# Changing a nanobody against PurS

The target is phosphoribosylformylglycinamidine synthase subunit PurS from Synechococcales.

Target sequence: MPRYQARVLVHLRPSVLDPAGEAARAAASRLGVEGVERLRIGKAVELEVEASDEAEARRNLELLSDRLLANPVIENWTLELTQS

Starting nanobody, numbered sequentially along the chain: EVQLVESGGGVVQPGGSLRLSCAASGFTSDLLRSYWYRQAAGIERELIASISIDGRTEYVDSVKGRFTISRDNSENTMYLQMNSLRAEDTGLYYCARRYVKYIPGPPPRSRSETYWGQGTLVTVSS

The predicted pose of the binder on its target:
């Protein structure tokens, strides 16, 4: 079966506080990097799947992203197939 | 013109029941999950119930056994049946729906998006 490589970016919804991001923003100023006004931290998940075609791979990865990789209450995800 | 419209809110006595509805229109993407949230005055919006596309439901402890989320298979409508209502259930009730949005490339992407209704007021008072 064909193999597909994918990247899923998982990040907090804009309205959800990100304490780790704020801590990193404050640390940037202490290192002398000025002008960082918003800093948000997320996850990148890279994986491979087997599927009969790209549409099936996308559907399966969308399901995985929403049910396993992200907490749908506070997080959003973005899926990109990276296969060549 | 994606829209979510709640209805069914009102004033009810303690111990009473209400059924909220959430009608969706303008969606052409795949539905992932539907939610009910509530917001009491001075408090952050709280998730109270959700239902996934395959019918699995989840509830917060404070409403388990009293509230039931459901949906109409043939309509873009979901419901919240609220029984044994109490004063602490007073608040603005929002529905939300989570969809996959396809973004044409290059590169093409899929993204989760959540849409919100404007809310329907539920008041539980003697």
């Amino acid at each position: 079966m064909p193999r597909y490589q994918a990247r899923v970016l998982v990040h907090l919804r804009p309205s959800v506080l990100d304490p780790a991001g704020e801590a990193a923003r404050a640390a940037a100023s202490r290192l002398g990097v000025e002008g960082v006004e918003r800093l948000r931290i997320g996850k990148a998940v890279e994986l491979e799947v087997e599927a009969s075609d790209e549409a099936e791979a996308r559907r399966n990865l969308e399901l995985l992203s929403d049910r396993l990789l992200a907490n749908p209450v506070i997080e959003n995800w973005t899926l990109e197939l990276t296969q060549s | 013109e994606v829209q979510l419209v709640e209805s069914g809110g009102g004033v009810v006595q303690p111990g009473g029941s209400l059924r909220l509805s959430c009608a969706a229109s303008g969606f052409t993407s795949d539905l992932l999950r539907s939610y009910w949230y509530r917001q009491a005055a001075g408090i952050e919006r709280e998730l109270i119930a959700s239902i996934s596309i395959d019918g699995r439901t989840e509830y917060v402890d404070s409403v388990k056994g009293r509230f039931t989320i459901s949906r109409d298979n043939s309509e873009n409508t979901m419901y919240l049946q609220m029984n044994s209502l109490r004063a602490e259930d007073t608040g603005l009730y929002y529905c939300a729906r989570r969809y996959v949005k396809y973004i044409p490339g290059p590169p093409p992407r899929s993204r989760s998006e959540t849409y919100w209704g404007q809310g329907t007021l539920v008041t539980v008072s003697s």

All structures and binding effects described here are computed predictions, not measurements.

Mutant 1. What happens when the nanobody changes Y to M at position 35, Y to Q at 102 and S to I at 112? In the starting design, our first reference, Y35 grazes target P72, Y102 rests on target R58, and S112 hydrogen-bonds to target N76 and W77. Prediction: binding is improved, and this mutant becomes the reference. M35 packs against target P72, Q102 hydrogen-bonds to target E62, and I112 lies against target N76 and W77, keeping the backbone bond to the latter. Better nonpolar packing may contribute, though no change is isolated.

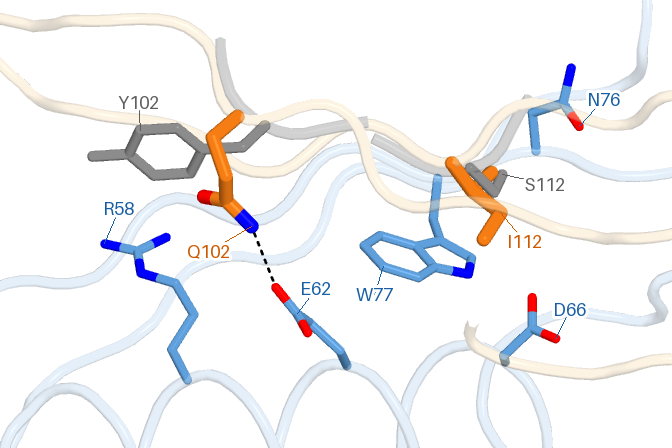
S to I at 112 and Y to Q at 102 near target R58, E62, N76 and W77, with old side chains gray, new ones orange and target residues blue. Only one of the repeated predictions is pictured each time, with dashes for its possible hydrogen bonds; some don't hold up in repeat predictions, and the text doesn't count them.

Mutant 2. What about R to N at position 33 and R to K at 98? Both arginines form salt bridges with target D66, and R98 also reaches target P72 and the E75 backbone. Prediction: binding is greatly reduced. No reliable pose emerges. Lysine keeps the charge, so arginine's broader hydrogen bonding may matter, or losing R33 may be enough.

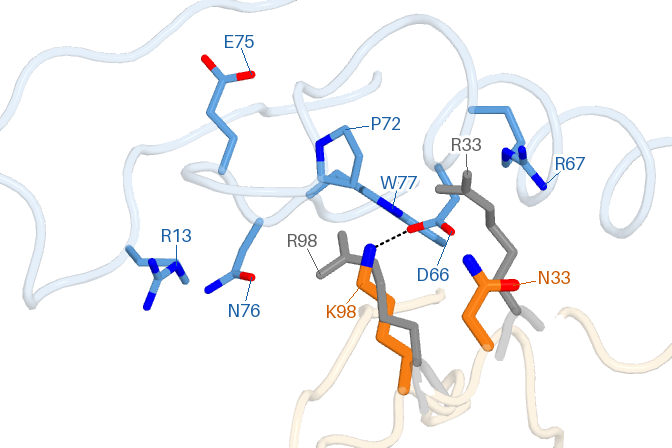
R to K at 98 and R to N at 33 near target D66, R67, P72 and E75.

Mutant 3. How do D to T at position 30 and I to W at 112 fare? D30 has no lasting target contact, while I112 touches target N76 and W77. Prediction: the mutant binds far more weakly. It cannot be placed confidently, perhaps because tryptophan is too bulky where the two backbones pair.

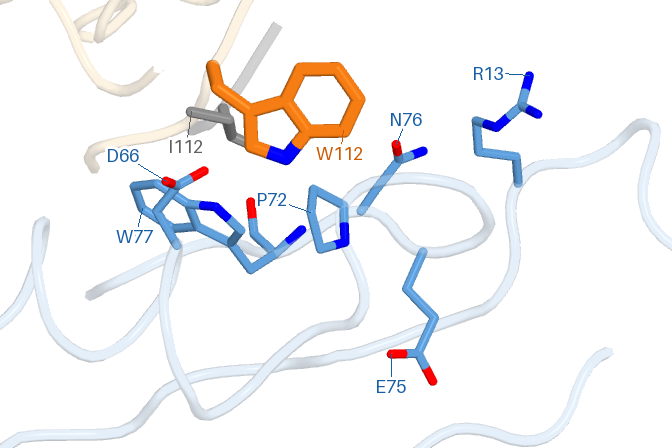
I to W at 112 near target N76 and W77.

Mutant 4. What follows from Q to Y at position 102 and P to S at 108? Q102 hydrogen-bonds to target E62, and P108 skims target R58 and L79 through L81. Prediction: the pair is expected to enhance affinity and joins the reference. Y102 returns to target R58, while S108 hydrogen-bonds to target E54 and R58 and pairs with the L81 backbone. Serine offers a hydroxyl and a backbone NH, both absent in proline, which plausibly explains the gain.

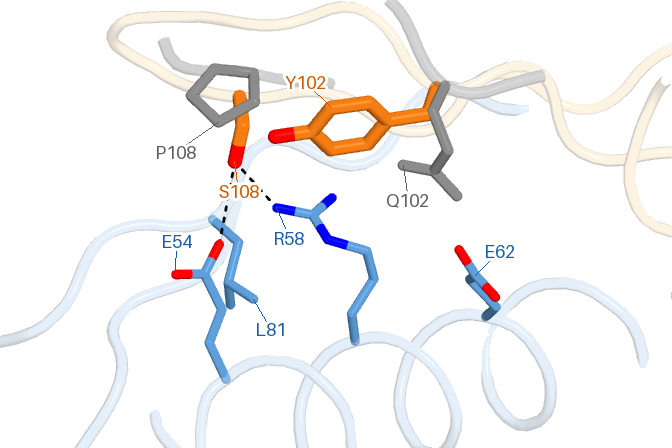
P to S at 108 and Q to Y at 102 near target E54, R58, E62 and L81.

Mutant 5. What do R to I at position 56 and T to S at 114 do? R56 lies against target R67, another positive residue, and T114 brushes target N76. Prediction: the mutant binds more tightly and becomes the reference. I56 keeps the contact with target R67, and S114 stays peripheral. Relief of charge repulsion is the likely reason.

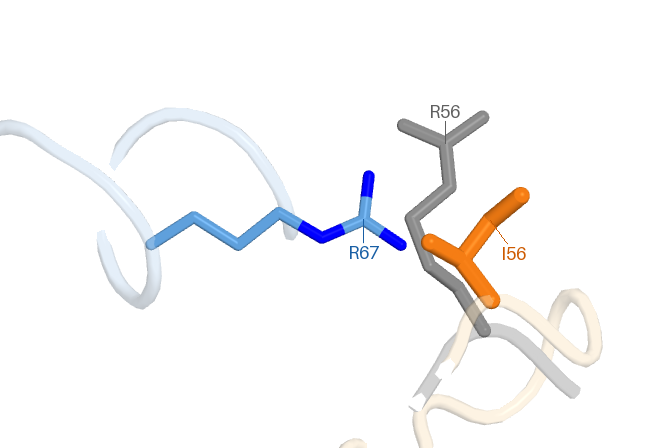
R to I at 56 beside target R67.

Mutant 6. What about S to P at position 108 and I to T at 112? S108 bonds to target E54, R58 and L81, and I112 covers target N76 and W77. Prediction: the effect is strongly negative. P108 loses those hydrogen bonds, and T112 holds target W77 but leaves N76. Both losses may contribute.

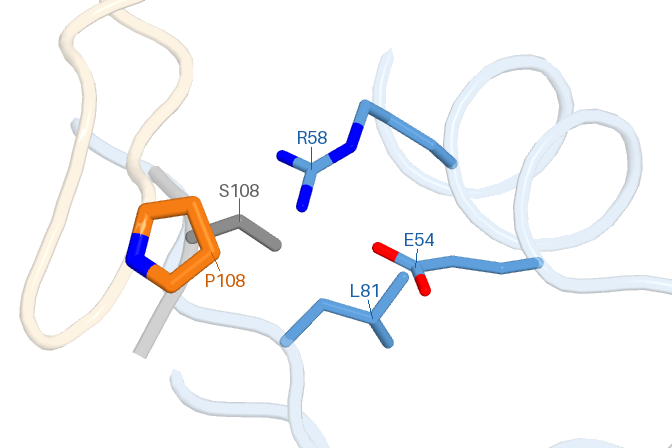
S to P at 108 near target E54, R58 and L81.

Mutant 7. How does the reference respond to V to H at position 100, Y to E at 102 and I to F at 112? V100 touches target E62, Y102 target R58, and I112 target N76 and W77. Prediction: binding is reduced. The nanobody shifts, H100 finds no stable partner, E102 only grazes target R58, and F112 meets target E62 and W77. The larger rings may displace the loop.

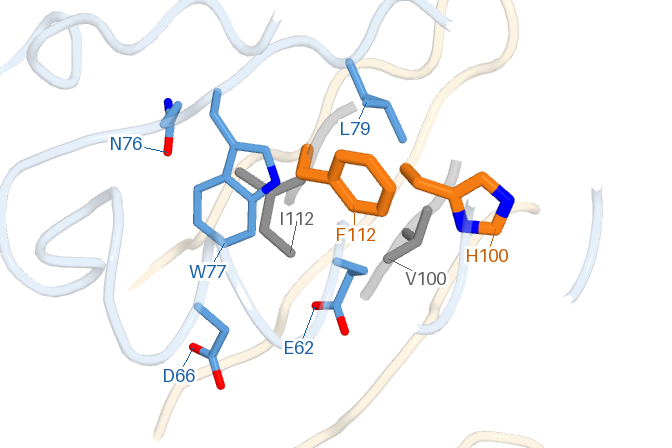
I to F at 112 and V to H at 100 near target E62, N76 and W77.

Mutant 8. What comes of R to Y at position 98, Y to R at 102 and S to G at 110? R98 bridges to target D66, Y102 leans on target R58, and S110 hydrogen-bonds to target R58, E62 and L79. Prediction: the mutant is far inferior by the score. Its pose is uncertain, but removing polar anchors and adding positive charge near target R58 could both hurt.

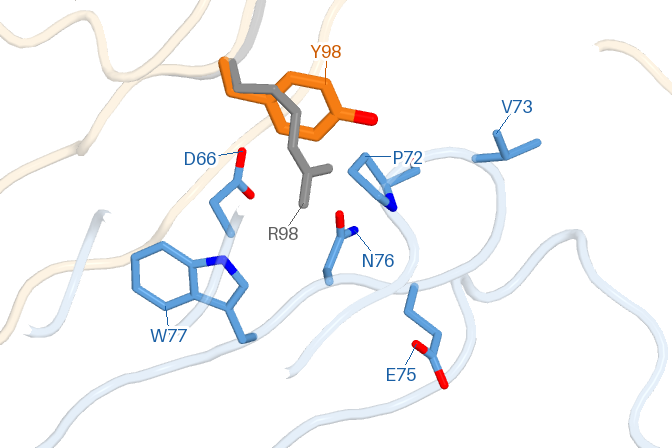
R to Y at 98, overlaid on the reference pose, near target D66, P72 and E75.

Mutant 9. What about L to N at position 32 and S to H at 110? L32 sits on the target helix at E62, L63 and D66, while S110 bonds to target R58, E62 and L79. Prediction: much weaker binding is expected. The pose moves, N32 disengages, and H110 bonds to target E54 and L81 instead. Histidine may not fit serine's niche.

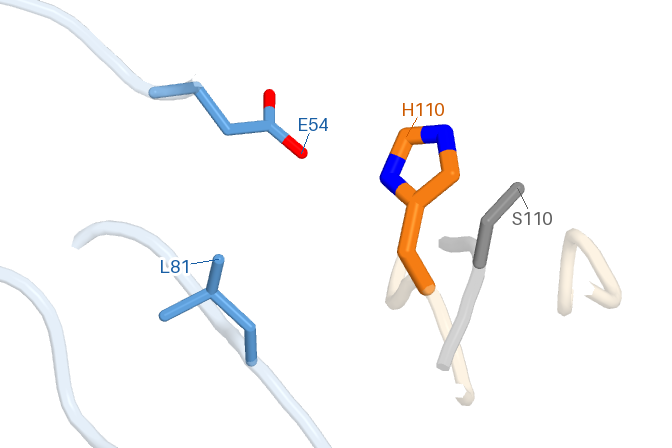
S to H at 110 near target E54 and L81, with the reference overlaid on the new pose.

Mutant 10. How do S to P at position 108 and I to S at 112 compare? S108 bonds to target E54, R58 and L81, and I112 contacts target N76 and W77. Prediction: binding is sharply reduced. S112 gains hydrogen bonds to target N76 and W77, apparently too little to offset the bonds missing at P108 and the lost isoleucine packing.

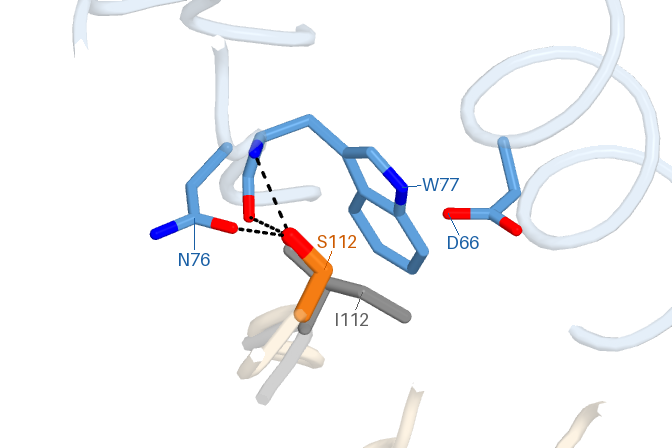
I to S at 112 near target D66, N76 and W77.

Mutant 11. What happens with L to E at position 32 and V to K at 100? Both old residues touch target E62, and L32 also meets target L63 and D66. Prediction: the pair is expected to reduce affinity. K100 forms a salt bridge with target E62, but E32 loses contact and binder R33 releases target D66. This acidic stretch of helix probably repels glutamate.

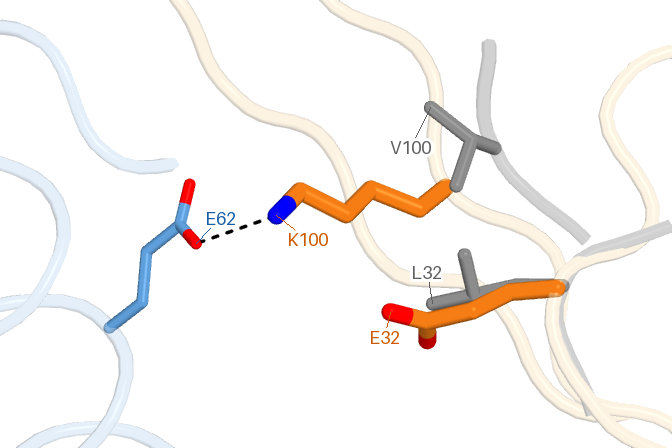
L to E at 32 and V to K at 100 near target E62, with the reference overlaid on the new pose.

Mutant 12. What about R to Y at position 33, M to Y at 35 and I to S at 112? R33 bridges to target D66, M35 touches target P72, and I112 target N76 and W77. Prediction: the effect is large and negative. Y33 rests on target L63 and R67, Y35 hydrogen-bonds to target D66, and S112 to target N76. These contacts seem poor substitutes for the salt bridge and earlier packing.

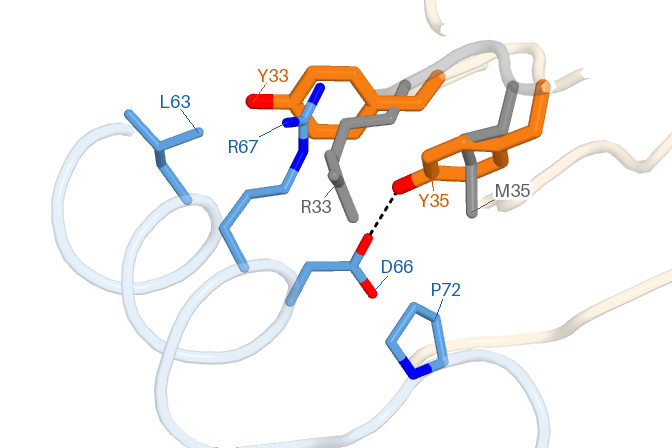
R to Y at 33 and M to Y at 35 near target L63, D66, R67 and P72.

Mutant 13. Where do R to G at position 98, S to A at 108 and S to G at 110 lead? R98 pairs with target D66, and the serines together hydrogen-bond to target E54, R58 and E62. Prediction: the mutant binds much more weakly. No dependable pose is found, plausibly because all three polar side chains are gone and glycine loosens the loop.

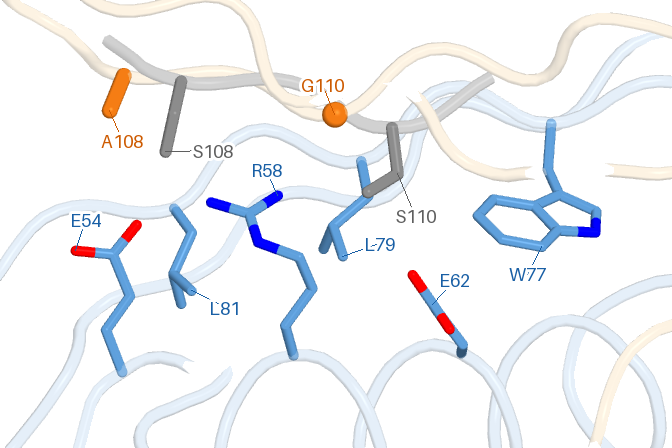
S to G at 110 and S to A at 108 near target E54, R58, E62, L79 and L81.

Mutant 14. What is the effect of R to S at position 33 and I to T at 112? R33 contacts target D66 and R67, and I112 target N76 and W77. Prediction: expected affinity is greatly reduced. The placement is unresolved, so the lost charge and smaller nonpolar surface are only candidate explanations.

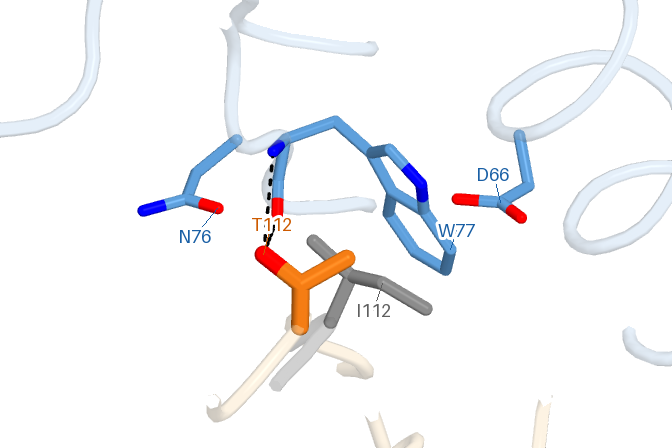
I to T at 112 near target D66, N76 and W77.

Mutant 15. How about D to Q at position 54 and R to I at 109? D54 touches target L63 and forms a salt bridge with target R67, while R109 lies against target E80. Prediction: this mutant is inferior by the score. Both new residues make only glancing contacts, suggesting that the original charges suit their oppositely charged neighbors.

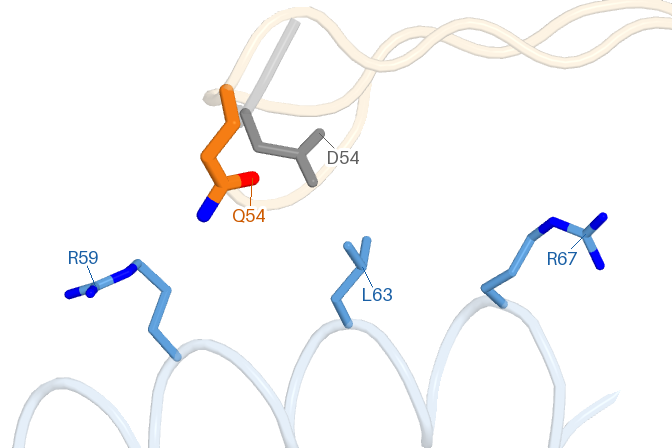
D to Q at 54 near target R59, L63 and R67.

Mutant 16. What results from R to Y at position 98 and I to S at 112? R98 engages target D66, P72, E75 and N76, and I112 target N76 and W77. Prediction: binding is heavily reduced. S112 still pairs with target W77, but Y98 merely brushes the surface. Losing arginine's salt bridge and hydrogen bonds probably contributes.

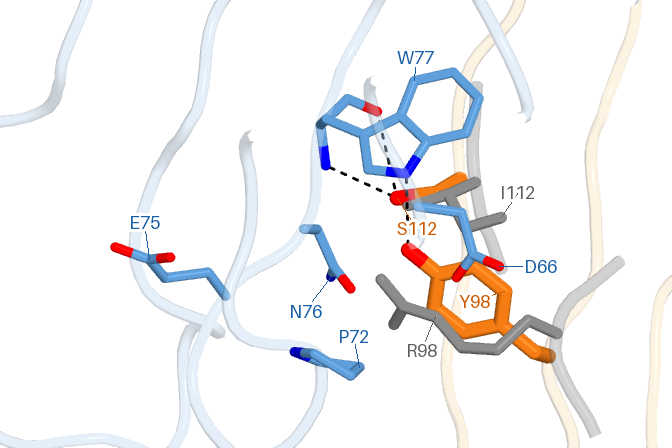
R to Y at 98 and I to S at 112 near target D66, P72, N76 and W77.

Mutant 17. What about M to Y at position 35 and S to P at 108? M35 rests on target P72, and S108 bonds to target E54, R58 and L81. Prediction: the pair is expected to reduce affinity greatly. Y35 keeps target P72 and hydrogen-bonds to target D66, but binder R33 loses contacts there and P108 lacks serine's bonds. Tyrosine may compete with R33.

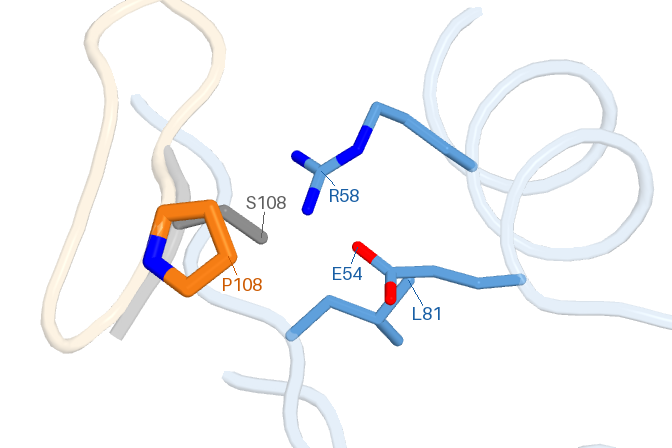
S to P at 108 beside target E54, R58 and L81.

Mutant 18. How do M to Y at position 35 and I to S at 112 combine? M35 touches target P72, and I112 target N76 and W77. Prediction: the mutant binds far more weakly. Y35 only skims target D66 and P72, S112 hydrogen-bonds to target N76, and binder L32 leaves target E62 and L63. The original nonpolar pair may help seat the nanobody against the helix.

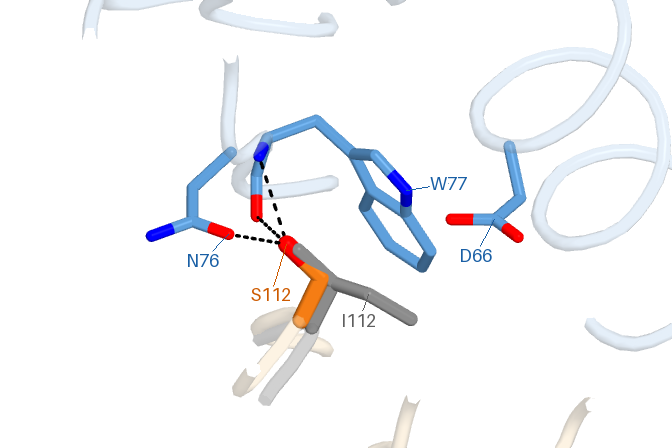
I to S at 112 beside target D66, N76 and W77.

The best design is mutant 5, which differs from the start by M35, I56, S108, I112 and S114. It is predicted to bind far more tightly than the starting nanobody, with moderate confidence in the modelled interface.

Final sequence: EVQLVESGGGVVQPGGSLRLSCAASGFTSDLLRSMWYRQAAGIERELIASISIDGITEYVDSVKGRFTISRDNSENTMYLQMNSLRAEDTGLYYCARRYVKYIPGPPSRSRIESYWGQGTLVTVSS

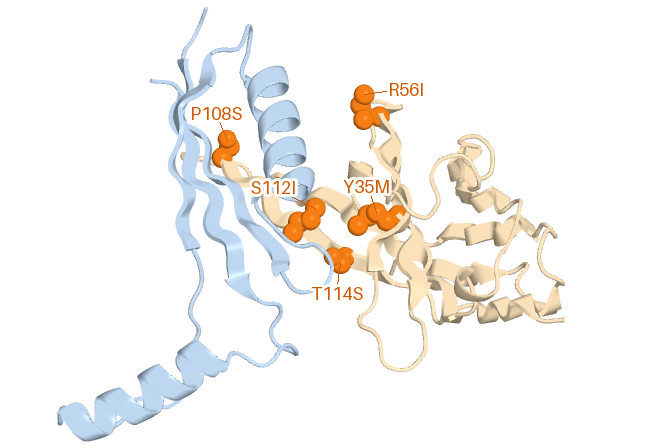
The final complex, with the target pale blue, the nanobody pale orange and side chains that differ from the start as orange spheres.

The predictions favor a CDR3 loop that pairs its backbone with the PurS strand at W77, L79 and L81. On the binder, that means isoleucine at 112 for packing and serines at 108 and 110 for hydrogen bonds to target E54, R58 and E62. They also favor binder arginines at 33 and 98 facing target D66, and aspartate at 54 with an uncharged residue at 56 facing target R67. Binder L32, V100 and Y102 pack along the helix, and M35 against target P72.

Because changes always come in groups, these individual preferences are inferences. The predictions disfavor binders that lose either arginine, or that carry proline at 108, tyrosine at 35, a polar or acidic residue at 32, or a small polar or bulky aromatic residue at 112.